A proline sits on a strand of the gliding motility lipoprotein GldH from Flavobacteriales, with an arginine two places before it and a run of hydrophobic residues after it. This stretch is the target site for a nanobody of 118 residues.

The target sequence, possibly one domain of the protein: MVQKNIENSLFLILLACALTLTSCDRSRVFESYREVGSAGWHMDSVMTFHWEPSGEHFRYDGFMALRVNAEYSYQNLYVFVDQKYPNGEGRRDTVNYRLAAPSGALLGKGAGAVKEFRLPIFIGGELPGDGEYSISLTHGMRDTQLVGIEDVGFRLALTSGDS

The starting nanobody: QVQLVESGGGLVQPGGSLRLSCVASGFTLSDYLMNWFRQAPGKEREFVAGVFGIQGITYYADSVKGRFTVSRDDAKNTVYLQMNSLKPEDTGVYYCKRLDLYSDDDLWGQGTQVTVSS

Modelled complex:
Amino acid sequence: MVQKNIENSLFLILLACALTLTSCDRSRVFESYREVGSAGWHMDSVMTFHWEPSGEHFRYDGFMALRVNAEYSYQNLYVFVDQKYPNGEGRRDTVNYRLAAPSGALLGKGAGAVKEFRLPIFIGGELPGDGEYSISLTHGMRDTQLVGIEDVGFRLALTSGDS
Amino acid sequence: QVQLVESGGGLVQPGGSLRLSCVASGFTLSDYLMNWFRQAPGKEREFVAGVFGIQGITYYADSVKGRFTVSRDDAKNTVYLQMNSLKPEDTGVYYCKRLDLYSDDDLWGQGTQVTVSS
């Protein structure tokens, strides 16, 4: 009885650990951040991310990932988005994201002074072919040094079509 | 209670138009990425169009760009899909989806049938 209770408890603990590991972000293909220094995000500073898809072609969602602190003084953020495909082709988009409510409160998620954002760049995109992809993010605000951005990142996730 | 309810589907001839509605309950649309998906018989669900954030940034699949328009009425908590120049290949069940950007739990509606046939 005591031996069997110990074995059952150990099994339940191992199962709980396994369940927590399997409940992690399953749709994530890529996620990486670049730290912005205390001087701010310089207008000429390009945040570039590279990845190579492996396996079958799927549809993907691409997000700019940001960590923003209370020093950020705007309600919005203009971003230049440059994408490069393995075939050497690319595209450039300008996107205007709202980061704060009219009250001035930052919208993102977080309990502390830093808010996290996942801002959609493309949704349901099919990656054209094998090889290295890249995305480059540059701010389009009028500031030379954009204060209040702590990290700039890119997240790529599988588009979920089933539930 | 949190839910999405689609309506506006039907039978239409090629070249025709339909407007789908997705009424949301229990949450504010502008806080989320709201997507339309469609599923043809025997196929996987595919992305059609989406709208995100307070400013209403929109996204389209290449197959519908220029023909479909997604929009949102925040006062009615409703997402619309205006479908113009419909083709037989647009036939399928159209689903409204709320994407939770910070968890793996998505919310789907029940779907509305769109049939494009002569």
């Amino acid at each position: 009885m005591v031996q069997k209770n110990i074995e059952n408890s150990l099994f339940l603990i191992l199962l709980a650990c396994a369940l927590t590991l399997t409940s992690c972000d399953r749709s994530r293909v890529f996620e990486s951040y670049r730290e912005v220094g205390s001087a701010g995000w310089h207008m000429d500073s390009v945040m570039t991310f590279h990845w190579e898809p492996s396996g079958e072609h799927f549809r993907y969602d691409g997000f700019m990932a940001l960590r923003v602190n209370a020093e950020y003084s705007y309600q919005n953020l203009y971003v230049f988005v440059d994408q490069k495909y393995p075939n050497g082709e690319g595209r450039r988009d300008t996107v205007n994201y709202r980061l704060a409510a009219p009250s001035g409160a930052l919208l993102g998620k977080g309990a502390g002074a830093v808010k996290e954002f996942r801002l959609p760049i493309f949704i349901g995109g099919e990656l054209p072919g094998d090889g290295e992809y890249s995305i480059s993010l540059t701010h389009g605000m009028r500031d030379t040094q954009l204060v209040g951005i702590e990290d700039v990142g890119f997240r790529l996730a599988l588009t979920s079509g089933d539930s | 209670q949190v839910q999405l309810v689609e309506s506006g589907g039907g039978l239409v001839q090629p070249g025709g138009s339909l407007r789908l509605s997705c009424v949301a309950s229990g949450f504010t649309l502008s806080d989320y990425l709201m997507n339309w998906f469609r599923q043809a018989p025997g196929k996987e669900r595919e992305f059609v169009a989406g709208v995100f954030g307070i400013q209403g940034i929109t996204y389209y699949a290449d197959s519908v760009k220029g023909r479909f328009t997604v929009s949102r009425d925040d006062a009615k908590n409703t997402v619309y899909l205006q479908m113009n120049s419909l083709k037989p290949e647009d036939t399928g069940v159209y689903y409204c989806k709320r994407l939770d950007l910070y968890s793996d739990d998505d919310l789907w509606g029940q779907g509305t049938q769109v049939t494009v046939s002569s």

All structures and outcomes here are computational, so each effect on binding is predicted rather than measured in an experiment. Numbering runs sequentially along each chain, without an antibody scheme. Mutations are always in the nanobody, and each candidate is compared with the working design, the best so far.

## Arginine at 59, phenylalanine at 102

What do Tyr59 to Arg and Tyr102 to Phe do together? Tyr59, in CDR2, packs against target Pro120, Ile121 and Ile123 and hydrogen-bonds to the Pro120 backbone. Tyr102, in CDR3, lies against target Lys109 and Arg118 and bonds to the backbone of Glu116 and Arg118.

The candidate ranks far lower, and the model cannot place it reliably. Either change could be responsible.

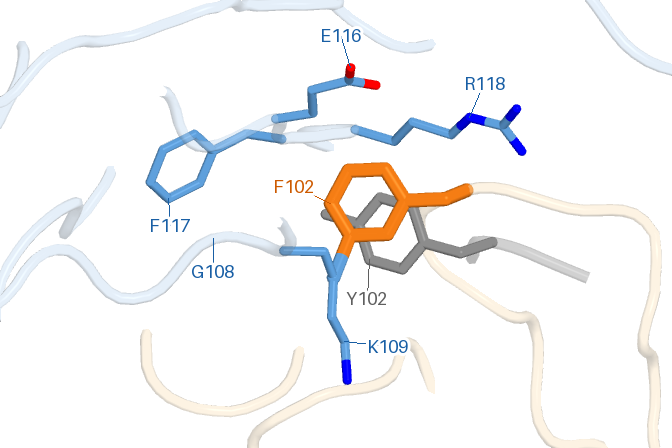
Tyr102 to Phe near target Lys109, Glu116 and Arg118, with the old side chain gray, the new one orange and target residues blue. Only one of the repeated predictions is pictured each time, with dashes for its possible hydrogen bonds; a bond that most other predictions lack is treated as absent in the text.

## Phenylalanine at 101

How does Leu101 to Phe fare? This CDR3 leucine touches target Phe63 and Arg118, and its backbone bonds to Arg118.

The modelled interface deteriorates sharply. The ring only grazes those residues, and nanobody Lys97 and Tyr102 each lose a hydrogen bond. Phenylalanine is probably too bulky here.

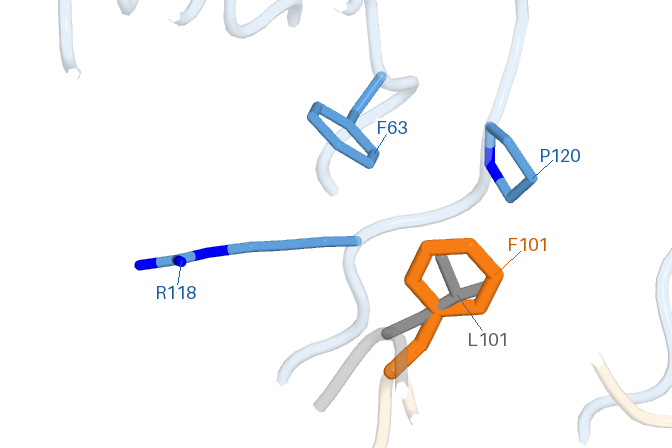
Leu101 to Phe near target Phe63, Arg118 and Pro120, with the old binder laid onto the new pose.

## Aspartate at 55, methionine at 102

What about Gln55 to Asp with Tyr102 to Met? Gln55, in CDR2, rests on target Arg98, while Tyr102 bonds to the target backbone at Glu116 and Arg118.

The ranking holds about level, so the starting design stays. Asp55 forms a salt bridge with Arg98, and Met102 packs against target Lys109, Glu116 and Arg118. An exposed charge pair may gain little over contact with water.

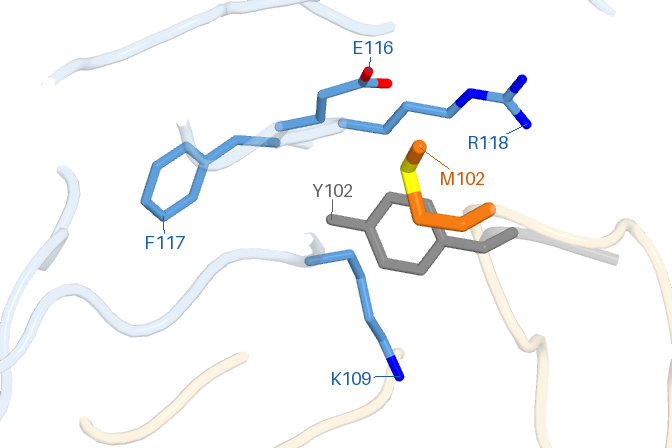
Tyr102 to Met beside target Lys109, Glu116, Phe117 and Arg118.

## Tyrosine at 52, threonine at 101

What follows from Phe52 to Tyr and Leu101 to Thr? Phe52, in CDR2, covers target Leu119 and Pro120, and Leu101 meets target Phe63 and Arg118.

The rank hardly moves, and neither is kept. The nanobody shifts, bringing Tyr52 against target Tyr97 and Pro120, while Thr101 touches Pro120 and bonds to Arg118 backbone to backbone. Contacts gained and lost elsewhere may cancel.

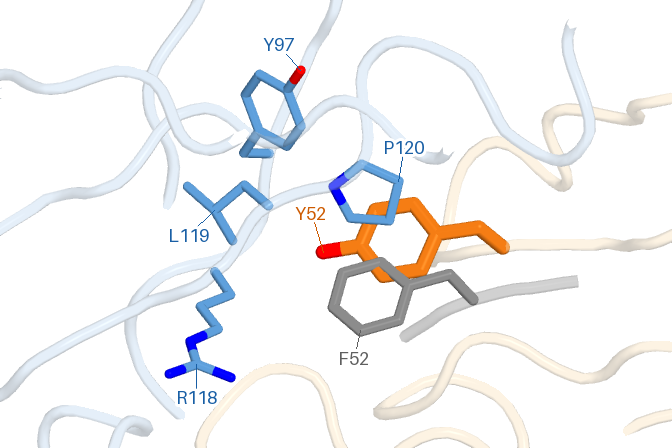
Phe52 to Tyr near target Tyr97, Leu119 and Pro120.

## Alanine at 57, asparagine at 100

How do Ile57 to Ala and Asp100 to Asn play out? Ile57, in CDR2, leans on target Tyr97, and Asp100, in CDR3, only brushes target Lys109.

The candidate ranks much lower. Neither new residue holds a steady contact, and the nanobody shifts, losing several CDR2 contacts. Less hydrophobic surface or the missing charge could be the cause.

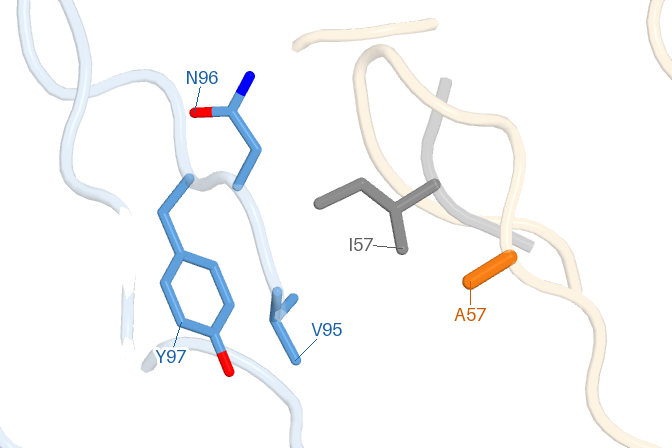
Ile57 to Ala near target Val95, Asn96 and Tyr97.

## Aspartate at 52, serine at 106

What happens with Phe52 to Asp and Asp106 to Ser? Phe52 lies over target Leu119 and Pro120, while Asp106, in CDR3, scarcely reaches target Ser160.

The modelled interface improves, and this becomes the working design. Asp52 still touches Pro120, and Ser106 has no steady partner. Nanobody Gln55 gains a bond to the target Arg98 backbone, but Tyr59 loses its bond to Pro120. These contacts do not clearly explain the gain.

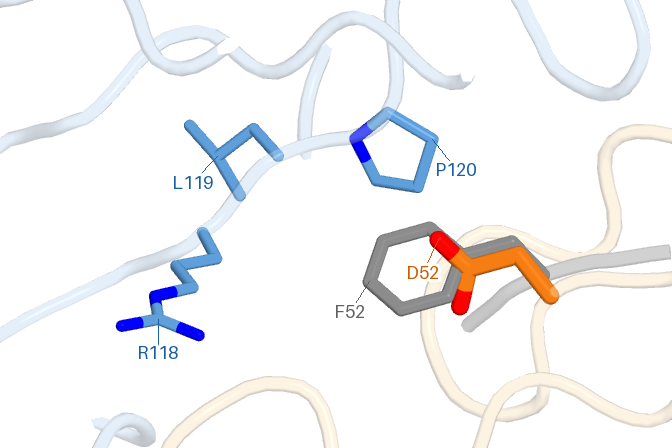
Phe52 to Asp beside target Arg118, Leu119 and Pro120.

## Aspartate at 54, histidine at 97

What is the effect of Ile54 to Asp with Lys97 to His? The backbone of Ile54, in CDR2, bonds to target Arg98, and Lys97, in CDR3, bonds to the backbone of target Ser160.

This pair ranks lower. Asp54 rests against target Leu107, and His97 hardly meets Ser160. Losing both bonds and putting a charge beside a leucine are plausible costs.

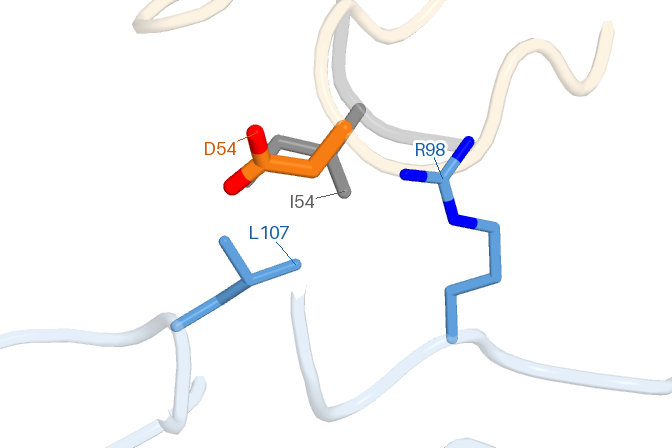
Ile54 to Asp near target Arg98 and Leu107.

## Isoleucine at 59, histidine at 102

Where do Tyr59 to Ile and Tyr102 to His lead? Tyr59 now spans target Pro120, Phe122 and Ile123. Tyr102 touches target Lys109 and Glu116 through Arg118, with two hydrogen bonds.

The modelled interface deteriorates badly. Ile59 reaches only Pro120, and His102 only Lys109 and Arg118, without those bonds. Reduced coverage at either position may explain the drop.

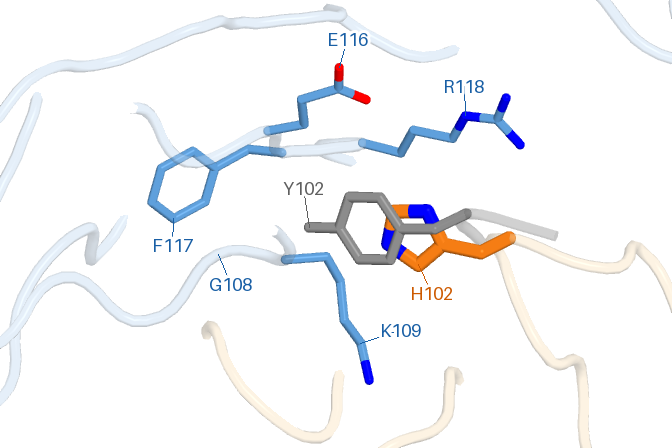
Tyr102 to His beside target Lys109, Glu116, Phe117 and Arg118.

## Phenylalanine at 33, asparagine at 52

How does the nanobody take Leu33 to Phe and Asp52 to Asn? Leu33, in CDR1, sits against target Ile123, and Asp52 against target Pro120.

It ranks far lower, with no dependable binding pose. The larger ring might crowd Ile123, though the two mutations cannot be separated.

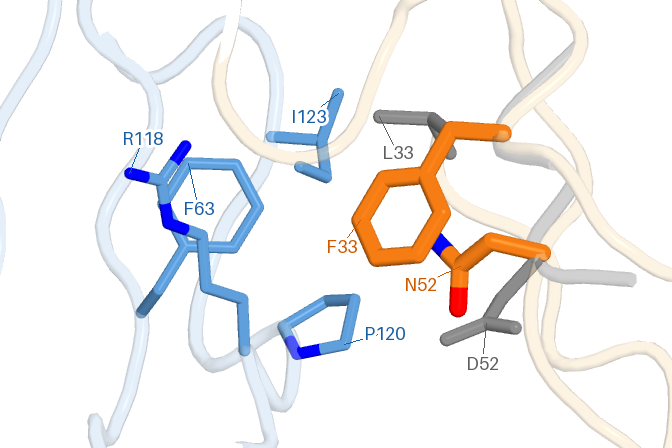
Leu33 to Phe and Asp52 to Asn near target Pro120 and Ile123, with the variant laid onto the earlier pose.

## Glutamine at 54, arginine at 59

What comes of Ile54 to Gln with Tyr59 to Arg? Ile54 bonds through its backbone to target Arg98, and Tyr59 covers target Pro120, Phe122 and Ile123.

The candidate ranks lower. In a shifted pose, Gln54 keeps the backbone bond and touches target Leu107. Arg59 bonds to the Pro120 backbone but misses Phe122 and Ile123, suggesting that a hydrogen bond may not replace the ring's packing.

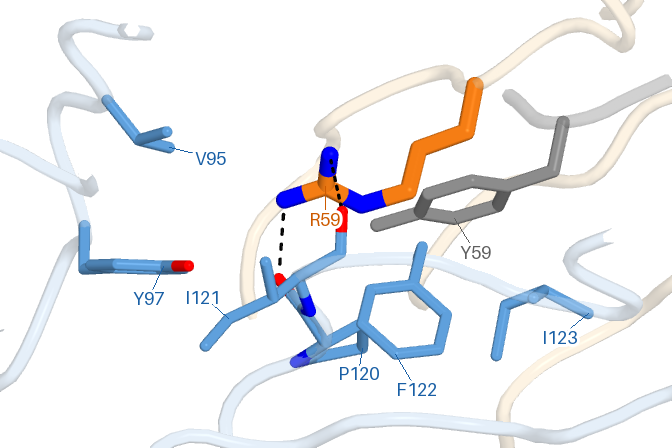
Tyr59 to Arg near target Pro120, Ile121, Phe122 and Ile123.

## Methionine at 102

What does Tyr102 to Met do alone? The tyrosine packs against target Lys109, Glu116, Phe117 and Arg118 and makes two bonds to the target backbone.

The ranking is essentially unchanged, and the working design stands. Met102 retains all those neighbors except Phe117, and its backbone bonds to Arg118. The tyrosine hydroxyl appears dispensable.

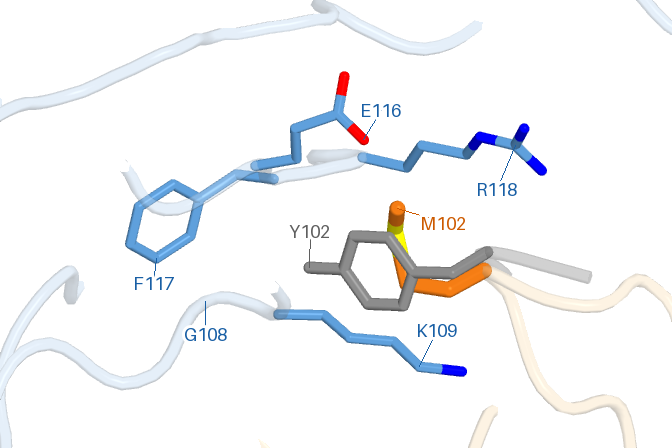
Tyr102 to Met among target Lys109, Glu116, Phe117 and Arg118.

## Tyrosine at 52, methionine at 102

And if Asp52 to Tyr accompanies Tyr102 to Met? Asp52 touches only target Pro120, while Tyr102 lies between target Lys109 and Arg118.

This candidate ranks higher, and both mutations enter the working design. Tyr52 covers target Leu119 and Pro120, Met102 stays against Lys109 and Arg118, and nanobody Tyr59 regains its bond to Pro120. Since methionine alone made little difference, the gain probably comes from Tyr52, whose ring suits this hydrophobic patch.

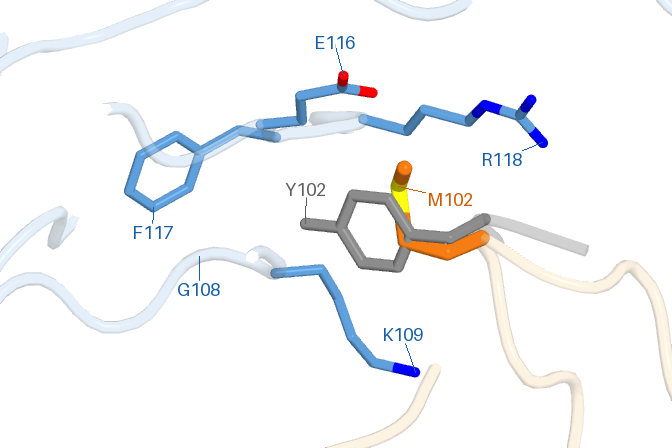
Tyr102 to Met near target Lys109, Glu116 and Arg118.

## Threonine at 101

How does Leu101 to Thr behave by itself? The leucine now contacts target Phe63, Arg118 and Pro120, and its backbone bonds to Arg118.

The modelled interface improves, and Thr101 joins the working design. It keeps the Phe63 contact and the backbone bond, and its hydroxyl adds a bond to the Arg118 backbone. Neighboring Met102 gains target Glu116 and Phe117. A small polar side chain likely lets the loop settle closer, although the earlier pairing with Phe52 to Tyr showed no net gain.

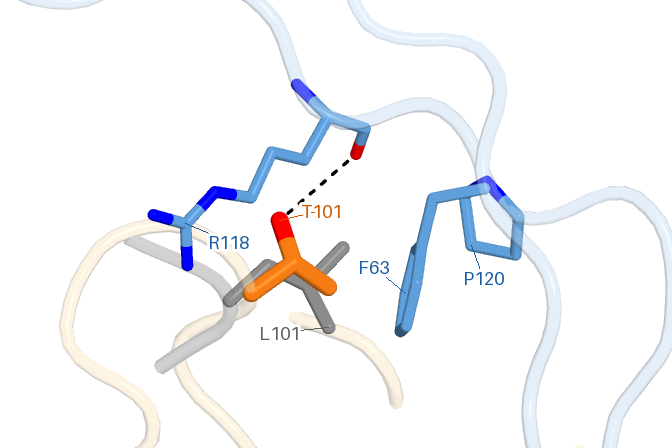
Leu101 to Thr beside target Phe63, Arg118 and Pro120.

## Isoleucine at 52, phenylalanine at 54

What do Tyr52 to Ile and Ile54 to Phe bring? Tyr52 lies on target Leu119 and Pro120, and Ile54 on target Arg98 and Leu107.

The candidate ranks far lower, and its placement becomes uncertain. Both residues remain hydrophobic, so shape may be the problem at either position.

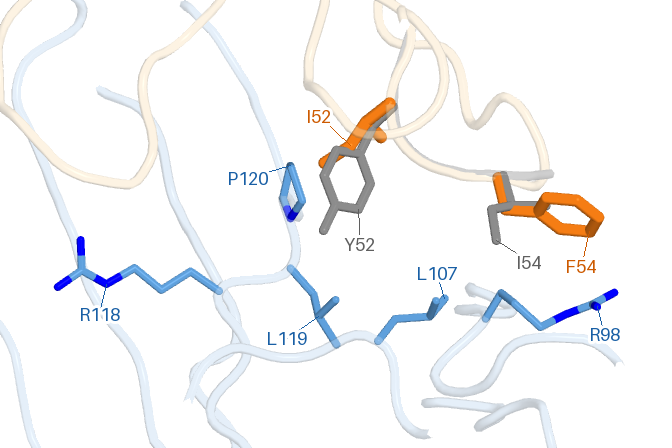
Tyr52 to Ile and Ile54 to Phe near target Arg98, Leu107, Leu119 and Pro120, with the variant laid onto the earlier pose.

## Alanine at 59

What is the result of Tyr59 to Ala? The tyrosine packs against target Pro120, Ile121 and Ile123 and bonds to the Pro120 backbone.

The modelled interface deteriorates steeply. Ala59 touches only Ile123, and nanobody Ile54 loses target Arg98 and Leu107. This single mutation suggests that the large side chain anchors CDR2.

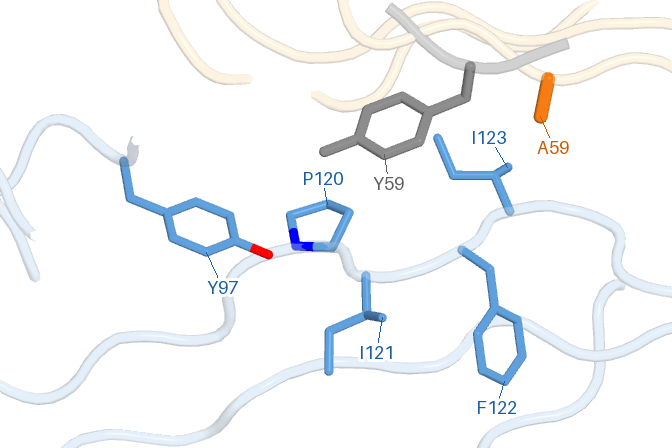
Tyr59 to Ala near target Pro120, Ile121 and Ile123.

## Phenylalanine at 59, serine at 104

How do Tyr59 to Phe and Asp104 to Ser compare? Tyr59 packs and bonds at target Pro120. Asp104, in CDR3, forms salt bridges with target Arg118 and Arg155 but sits near the like-charged target Asp25.

The two designs rank about equally, so the working design remains. Phe59 covers target Pro120, Phe122 and Ile123, implying that the ring matters more than its hydroxyl. Ser104 bonds to Arg155, and relief from repulsion may offset the lost salt bridges.

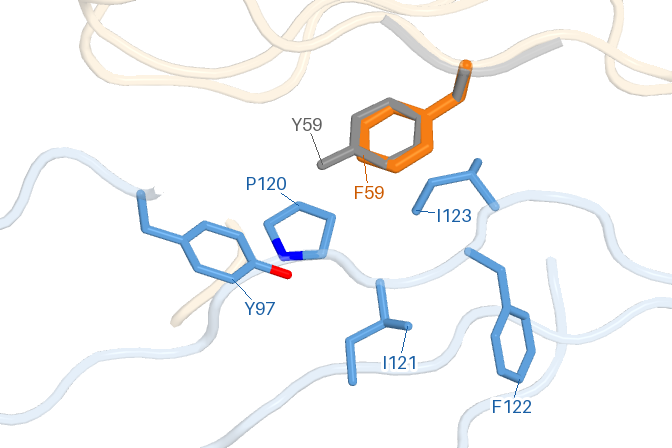
Tyr59 to Phe beside target Pro120, Phe122 and Ile123.

## Serine at 59, arginine at 100

What about Tyr59 to Ser with Asp100 to Arg? Tyr59 rests on target Pro120, Ile121 and Ile123, and Asp100 just grazes target Lys109.

The rank falls a long way, and no trustworthy pose emerges. Losing the ring could suffice, as with alanine, and a positive charge near Lys109 may add to the cost.

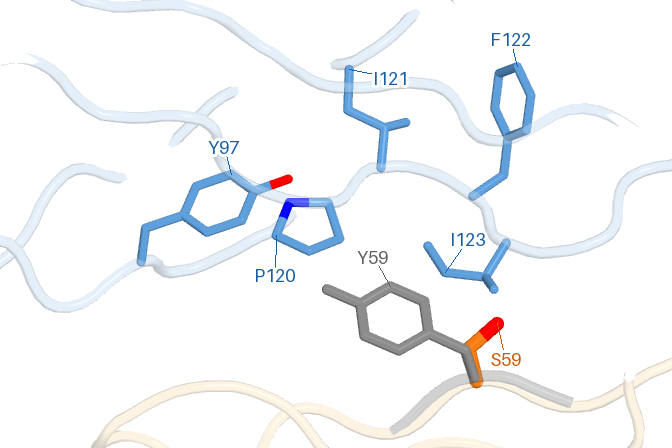
Tyr59 to Ser near target Pro120, Ile121 and Ile123, with the variant laid onto the earlier pose.

## Leucine at 102

What does Met102 to Leu change? The methionine touches target Lys109, Glu116, Phe117 and Arg118, with a backbone bond to Arg118.

The ranking stays about where it is, and methionine is retained. Leu102 reproduces all those contacts, so the two hydrophobic side chains seem interchangeable.

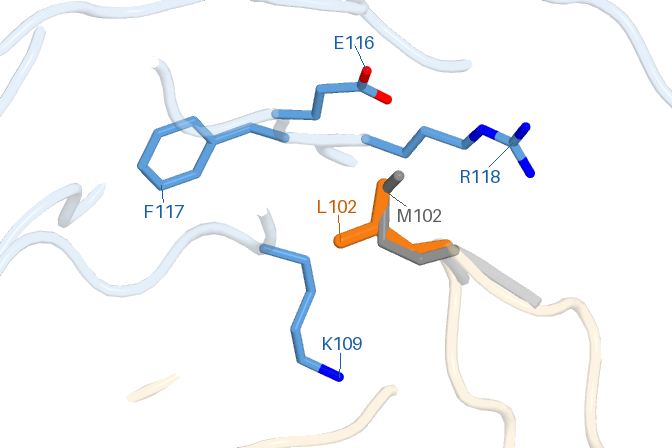
Met102 to Leu among target Lys109, Glu116, Phe117 and Arg118.

## What GldH wants from a binder

The best design carries Phe52 to Tyr, Leu101 to Thr, Tyr102 to Met and Asp106 to Ser. It ranks far higher than the start, with a confidently predicted interface.

Its sequence: QVQLVESGGGLVQPGGSLRLSCVASGFTLSDYLMNWFRQAPGKEREFVAGVYGIQGITYYADSVKGRFTVSRDDAKNTVYLQMNSLKPEDTGVYYCKRLDTMSDDSLWGQGTQVTVSS

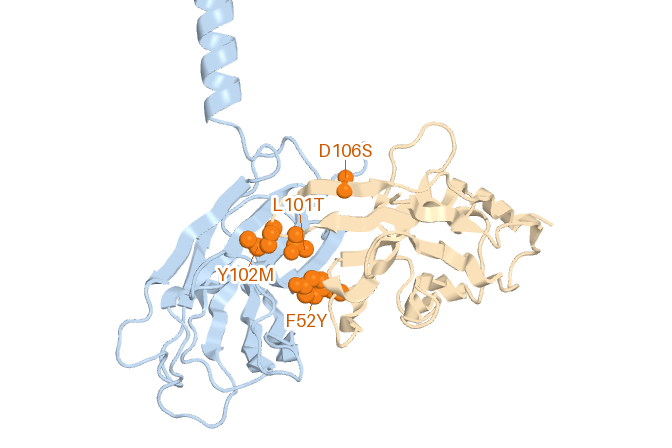
The final complex, with the target pale blue, the nanobody pale orange and side chains that differ from the start as orange spheres.

The predictions favor a nanobody that covers the target strand from Arg118 to Ile123. Position 59 needs an aromatic ring over target Pro120 and Ile123, and every candidate without one ranks lower. Tyrosine at 52 suits target Leu119 and Pro120, though aspartate is workable. In CDR3, a small hydrogen-bonding threonine at 101 is favored against the target Arg118 backbone, while 102 accepts tyrosine, methionine or leucine. Framework residues Phe37, Arg45 and Trp108 contact the target's C-terminal tail but go untested.

The models argue against a bulky ring at 101 or a small residue at 59. Nanobody Leu33, Ile54, Ile57, Lys97 and Asp100 are safest left alone, although the evidence comes only from paired mutations. Overall, the predictions favor close packing and bonds to the target backbone, with no clear reward for an added salt bridge.